User: The target is a MoaD/ThiS family protein from Sphingomonadaceae.

Target sequence: MTEVQIELCGRLADQLGRQISAVVPDRGLAVEGLLATLSTTFPPLEVPIASGRIKVCVNDEIVSQDYVVQPQDEVALFPPVSGG

Starting nanobody, numbered sequentially along the chain: QVQLVESGGGSVQPGESLRLSCQASGRIFSKLPMAWYRQAPGKQRELVARISTDDNKIYGDSAWGRFTISRDNTRNTVYLQMTSLNVEDTAVYYCNGLLIIDEDDNKYERYWGRGTQVTVSS

Predicted starting complex, target first:
């Protein structure tokens, strides 16, 4: 298990700051599994994740929900519209 | 105001399947993101699967590849099809609805069912 730093962009950062962390298994974790973990760990993320409006960027590319995040990856979350 | 009632739990052997159902009362089911959570003895409650109002689905790590969430708005019902069950899936499974009142202000209401027991043992 490795702690991965996750950048929060736009208004996602308003309540939690620009950086949060999550634990990712050494085998990797699908983006949807990461989102599930974040929604329970960080209450301000629950509504954005439940609405299906979060975009996930890994190593500077937007990825699909089945993409497997590795411990060394750079992860960022974006709101779809208000990401100022 | 919204009541959620789970059914379909029971005892099964490893490798078997179960289908859980959650029936919602109330007029707004089609406007609720719905979810299944579970809690095993001595563990924290975890998100198993979530389905948005637009049918976008996410699965927790423990369910990925084995479980399927779906919804039927005409029956006000959400389902969890569980396959390839193992002993670690033993838990109380809870239905959850999340009424989003104001996404910009992060205002919402949560609704929980009473839970249905799933036991996997040889």
């Amino acid at each position: 298990m490795t702690e991965v730093q996750i950048e929060l962009c736009g208004r996602l950062a308003d309540q939690l700051g620009r950086q949060i962390s999550a634990v990712v298994p050494d085998r990797g974790l699908a983006v949807e599994g990461l989102l599930a973990t974040l929604s329970t760990t960080f209450p301000p993320l629950e509504v954005p994740i439940a609405s299906g409006r979060i975009k996930v960027c890994v190593n500077d590319e937007i990825v699909s929900q089945d993409y497997v995040v590795q411990p060394q990856d750079e992860v960022a979350l974006f709101p779809p519209v208000s990401g100022g | 105001q919204v009541q959620l009632v789970e059914s379909g739990g029971g005892s099964v052997q490893p490798g078997e399947s179960l289908r859980l159902s959650c029936q919602a009362s109330g007029r707004i089911f089609s406007k609720l993101p719905m979810a299944w959570y579970r809690q095993a003895p001595g563990k924290q409650r975890e998100l198993v699967a979530r389905i948005s109002t637009d049918d976008n689905k996410i699965y927790g790590d423990s369910a990925w590849g084995r479980f399927t969430i779906s919804r039927d708005n005409t029956r006000n019902t959400v389902y969890l099809q569980m396959t390839s069950l193992n002993v670690e899936d033993t838990a109380v499974y809870y239905c959850n609805g999340l009424l989003i009142i104001d996404e910009d202000d992060n205002k919402y209401e949560r609704y929980w069912g009473r839970g249905t027991q799933v036991t996997v043992s040889s």

Expert: All structures and binding outcomes here are computed rather than measured.

User: What do you expect the nanobody substitution Y108P to do to binding?

Expert: Probably strengthen it, making this the current lead. In CDR3, Pro108 rests against target Val47 as tyrosine did. Binder Asn106 gains a hydrogen bond to target Gln15, while binder Arg50 loses its salt bridge to target Glu46. Proline may help by stiffening the loop.

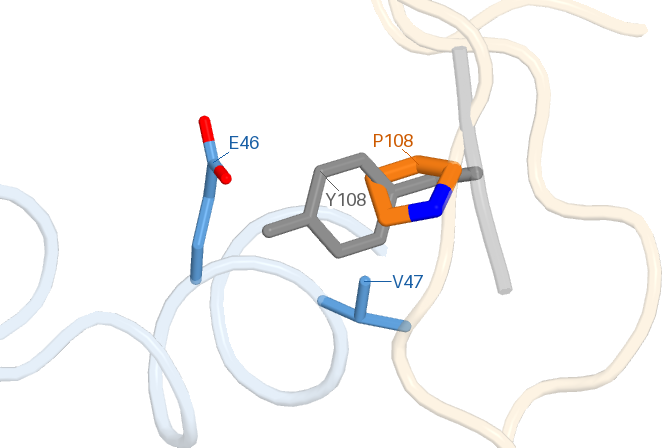
Y108P beside target Glu46 and Val47, with the old side chain gray, the new one orange and target residues blue. Only one of the repeated predictions is pictured each time, with dashes for its possible hydrogen bonds; only those that persist from model to model count as bonds in the text.

User: Suppose Y59A goes in. Is that an upgrade?

Expert: No, a large predicted downgrade. Tyr59 in CDR2 makes a backbone hydrogen bond to target Glu32, and the variant has no reliable bound structure. Alanine keeps the backbone, so that bond doesn't explain the drop.

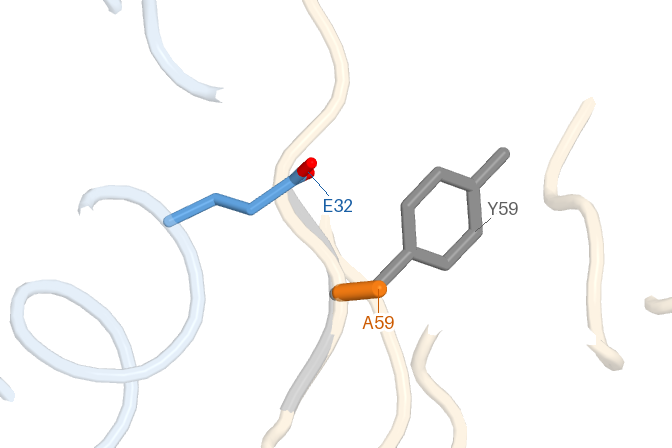
Y59A overlaid on the earlier pose, beside target Glu32.

User: Does K57N/D104Q favour or disfavour binding?

Expert: It strongly disfavours predicted binding. In the current lead, CDR2's Lys57 has a backbone hydrogen bond to target Gln65, and CDR3's Asp104 a salt bridge to target Arg11. Glutamine removes that negative charge, but no dependable complex emerges, and neither substitution can be blamed alone.

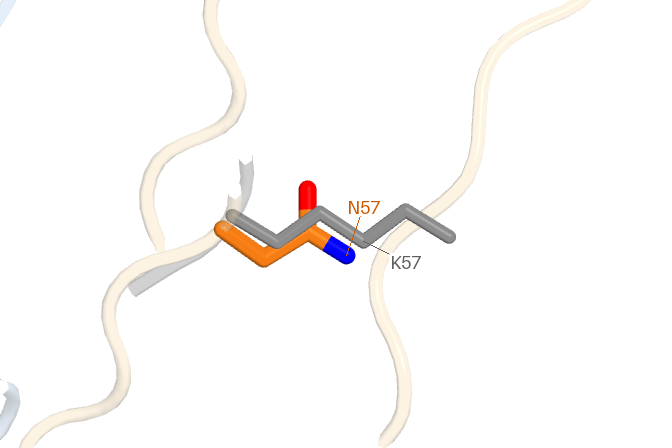
K57N overlaid on the earlier pose.

User: Does K57P reduce the hold on the target?

Expert: Yes, the predicted hold is greatly reduced, leaving the binding geometry uncertain. Proline restricts the backbone and lacks an amide hydrogen, which may disrupt the bond to target Gln65.

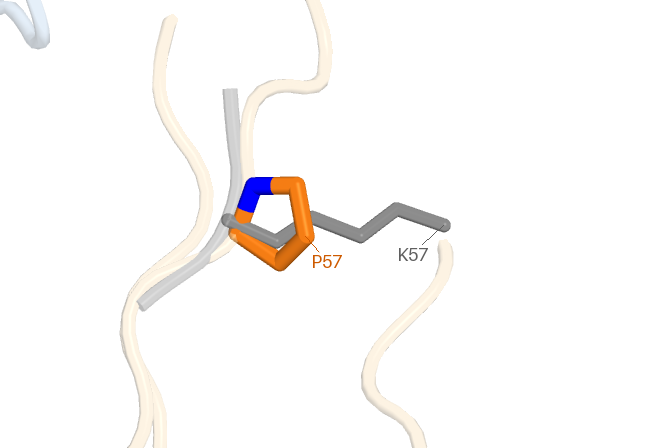
K57P overlaid on the earlier pose.

User: Is D104Y/N106L worth synthesizing for tighter binding?

Expert: Yes, likely worth it: predicted binding improves, and it becomes the current lead. Tyr104 trades the salt bridge for packing against target Arg11, Leu12 and Pro48. Leu106 gives up the hydrogen bond to target Gln15 but lies against it and still touches target Pro44. This patch seems to suit hydrophobic side chains, though the credit belongs to the pair.

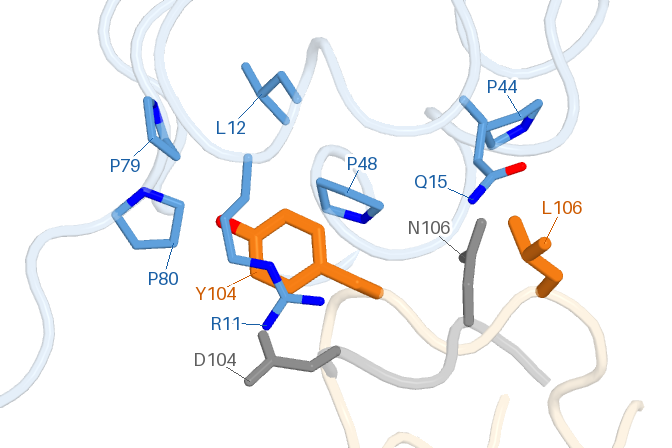
D104Y/N106L among target Arg11, Leu12, Gln15, Pro44, Pro48, Pro79 and Pro80.

User: What would you expect K57L/Y104A to do to binding?

Expert: Probably weaken it greatly; the modelled complex is unreliable. Alanine removes the ring lying against target Arg11, Leu12 and Pro48, while leucine replaces the residue bonded through the backbone to target Gln65. Either could contribute.

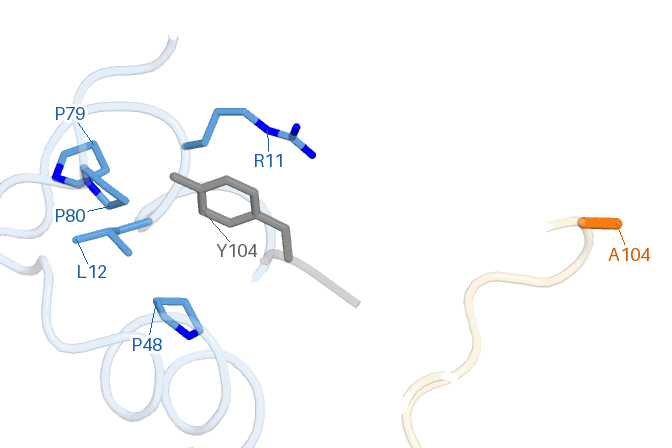
Y104A overlaid on the earlier pose, near target Arg11, Leu12 and Pro48.

User: Would S30G/N56Y be an upgrade?

Expert: No, a large predicted downgrade. In CDR2, Tyr56 still touches target Gly52 but replaces asparagine's hydrogen bond to target Gln65 with packing. Binder Glu103 gains contact with target Ser51. Position 30 in CDR1 makes no lasting contact either way, although glycine might loosen that loop. This trial cannot separate the two substitutions.

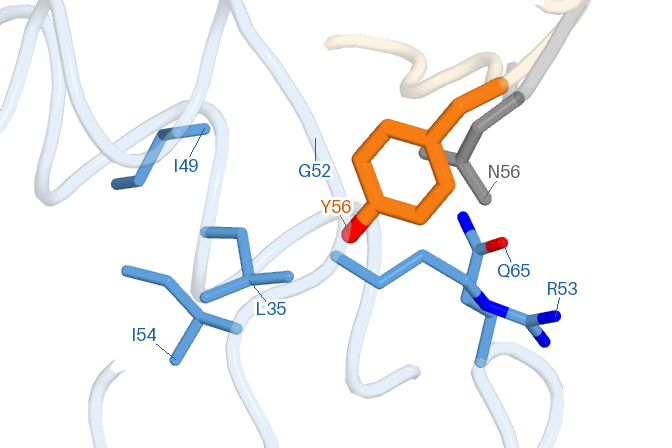
N56Y near target Gly52, Arg53 and Gln65.

User: Comment on whether I100L favours binding.

Expert: It heavily disfavours binding in the predictions. Ile100 in CDR3 sits against Val47 and Ala50 on a helical stretch of the target, while leucine yields no trustworthy pose. Both are hydrophobic and equal in size, so the branching probably matters.

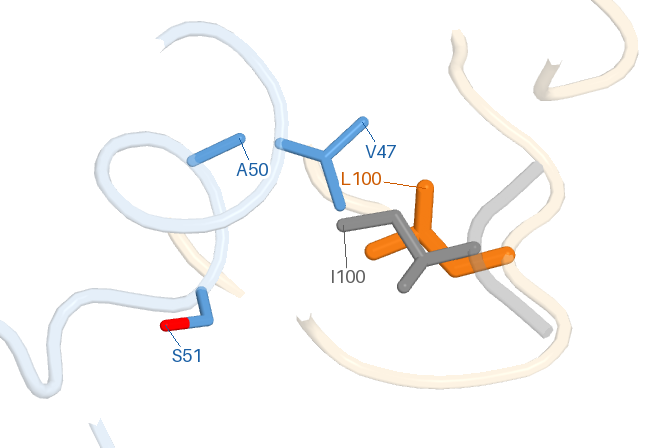
I100L beside target Val47, Ala50 and Ser51.

User: Does Y104D reduce the hold?

Expert: Yes, the predicted hold falls sharply, with no convincing bound arrangement. Losing the ring against target Arg11, Leu12 and Pro48 is a plausible cause. Earlier leads accommodate Asp104 alongside Asn106, so its effect appears to depend on that neighbour.

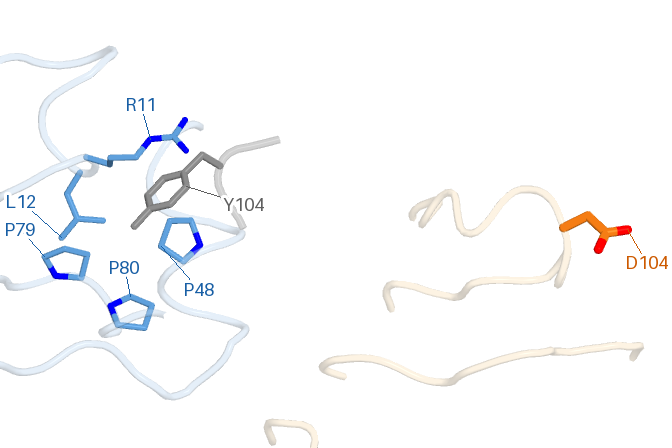
Y104D overlaid on the earlier pose, near target Arg11, Leu12 and Pro48.

User: Is Y59A worth synthesizing on the current lead?

Expert: Yes, it is predicted to bind better and is carried forward. Ala59 keeps the backbone hydrogen bond to target Glu32, losing tyrosine's packing there and a backbone bond to target Gly33. Those losses don't explain the gain. The same substitution fares badly without D104Y/N106L, so its predicted effect depends on the rest of the binder.

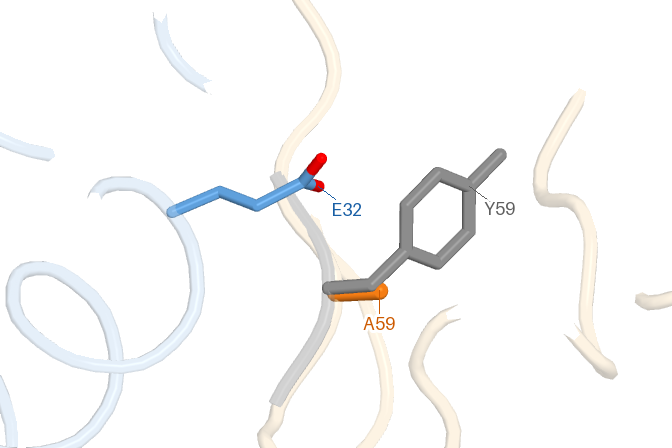
Y59A beside target Glu32.

User: What do you expect P33G to do to binding?

Expert: The predictions say strengthen it, so it joins the current lead. This CDR1 position loses its contact with target Ala50, as does binder Ile100 with target Val47. However, binder Leu47 now meets target Thr40, and binder Ser52 meets target Ser51. Removing proline may let the surfaces settle differently.

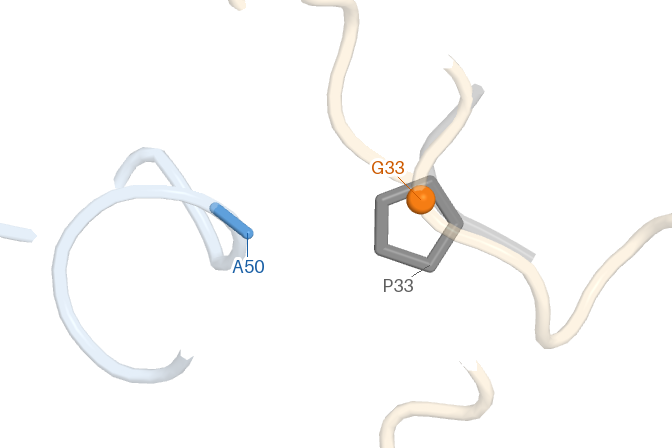
P33G beside target Ala50.

User: Suppose N56Y goes in alone. Is that an upgrade?

Expert: No, more of a wash in the predictions, so Asn56 stays. Tyrosine again touches target Gly52 and Gln65, perhaps offsetting the lost hydrogen bond. This casts suspicion on S30G in the earlier pair, though the lead has changed since.

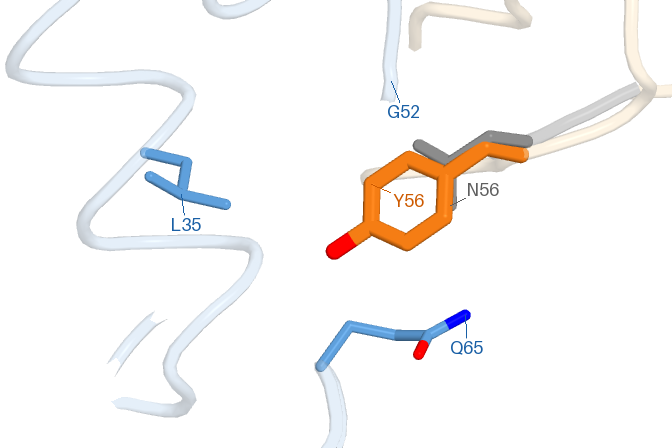
N56Y near target Leu35, Gly52 and Gln65.

User: Does G33A favour or disfavour binding?

Expert: It is predicted to do neither, and the binder keeps Gly33. Alanine restores contact with target Ala50, but binder Ser52 parts from target Ser51, and binder Ile100 from target Ala50. These changes may cancel.

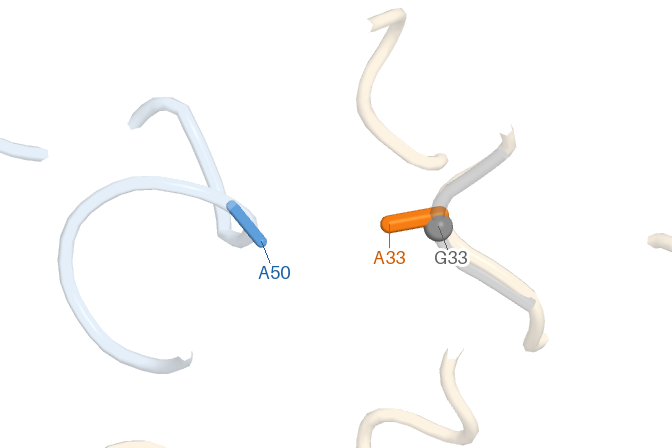
G33A beside target Ala50.

User: Does K107R reduce the hold?

Expert: No, the predicted hold is essentially unaffected, and Lys107 stays. Both side chains are positive, and neither consistently reaches the target from this CDR3 position.

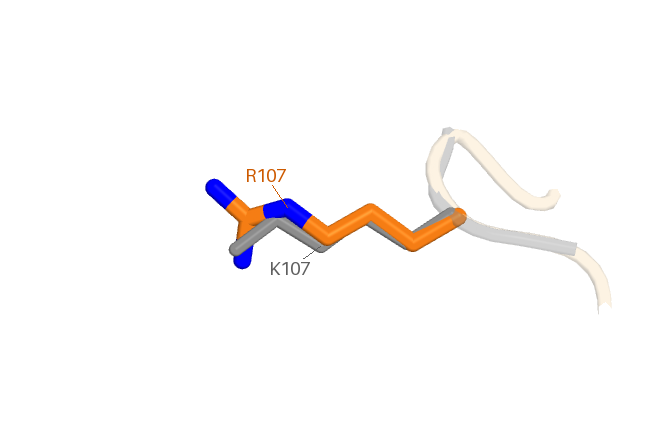
Close-up of K107R.

User: Is E103V worth synthesizing for tighter binding?

Expert: Probably not; computed binding looks unchanged, so Glu103 stays. Valine gives up a salt bridge to target Arg53 and contact with target Ser51, touching target Pro80 instead. Binder Ile100 regains target Val47, while binder Tyr104 loses target Pro48. New hydrophobic contacts may compensate for the lost charge pair.

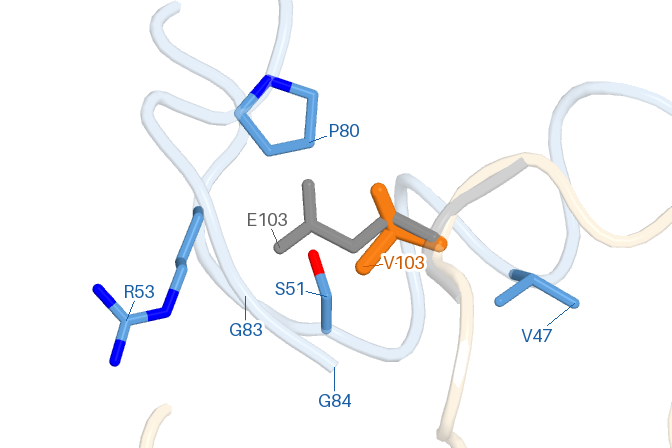
E103V near target Val47, Ser51, Arg53 and Pro80.

User: What would L106D do to binding?

Expert: It is expected to weaken it greatly, so Leu106 stays. Leucine lies against target Gln15 and Pro44, whereas aspartate only grazes Gln15, suggesting that a short, charged side chain suits this patch poorly. Binder Arg50 recovers its salt bridge to target Glu46, but binder Ala59 loses its bond to target Glu32, and binder Trp64 its contact with target Asp66.

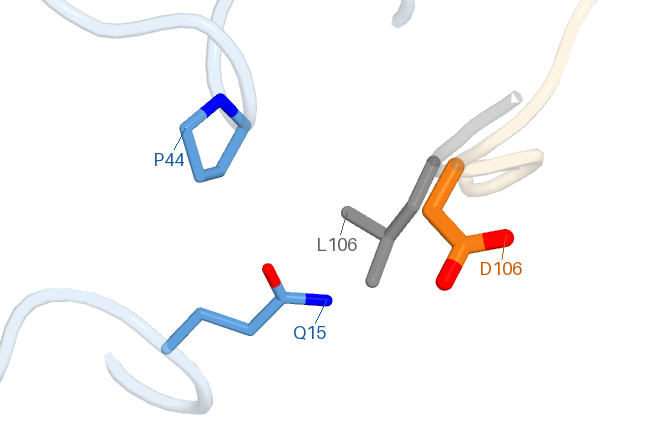
L106D beside target Gln15 and Pro44.

User: Which design is best overall?

Expert: The one carrying P33G/Y59A/D104Y/N106L/Y108P. It is predicted to bind far better than the start, with a confidently modelled interface.

Final sequence: QVQLVESGGGSVQPGESLRLSCQASGRIFSKLGMAWYRQAPGKQRELVARISTDDNKIAGDSAWGRFTISRDNTRNTVYLQMTSLNVEDTAVYYCNGLLIIDEYDLKPERYWGRGTQVTVSS

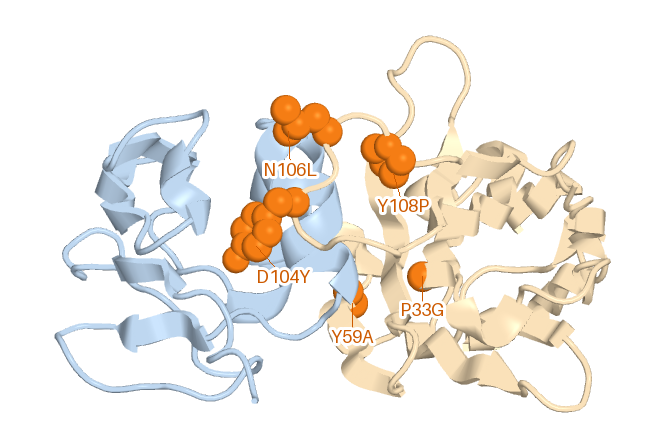
The final complex, with the target pale blue, the binder pale orange and the substituted side chains as orange spheres.

User: What does this target want from a binder?

Expert: The predictions favour hydrophobic packing from CDR3: Ile100 on target Ala50, aromatic Tyr104 on target Arg11 and Pro48, Leu106 on target Gln15 and Pro44, and Pro108 on target Val47. With that loop in place, they favour small residues at binder positions 33 and 59, while positions 57 and 59 keep backbone hydrogen bonds to target Gln65 and Glu32.

Untested positions also carry the modelled interface. Binder Leu47, Ile58 and Trp64 cover the surface around target Glu32 and Ala36, and binder Asp54, Asp61 and Arg110 pair with target Arg53, Arg27 and Glu46, respectively.

The predictions tolerate N56Y, E103V and K107R individually. They disfavour proline at 57, leucine at 100 and aspartate in place of Tyr104 or Leu106. As Y59A shows, a substitution disfavoured in one design can be favoured once another loop changes.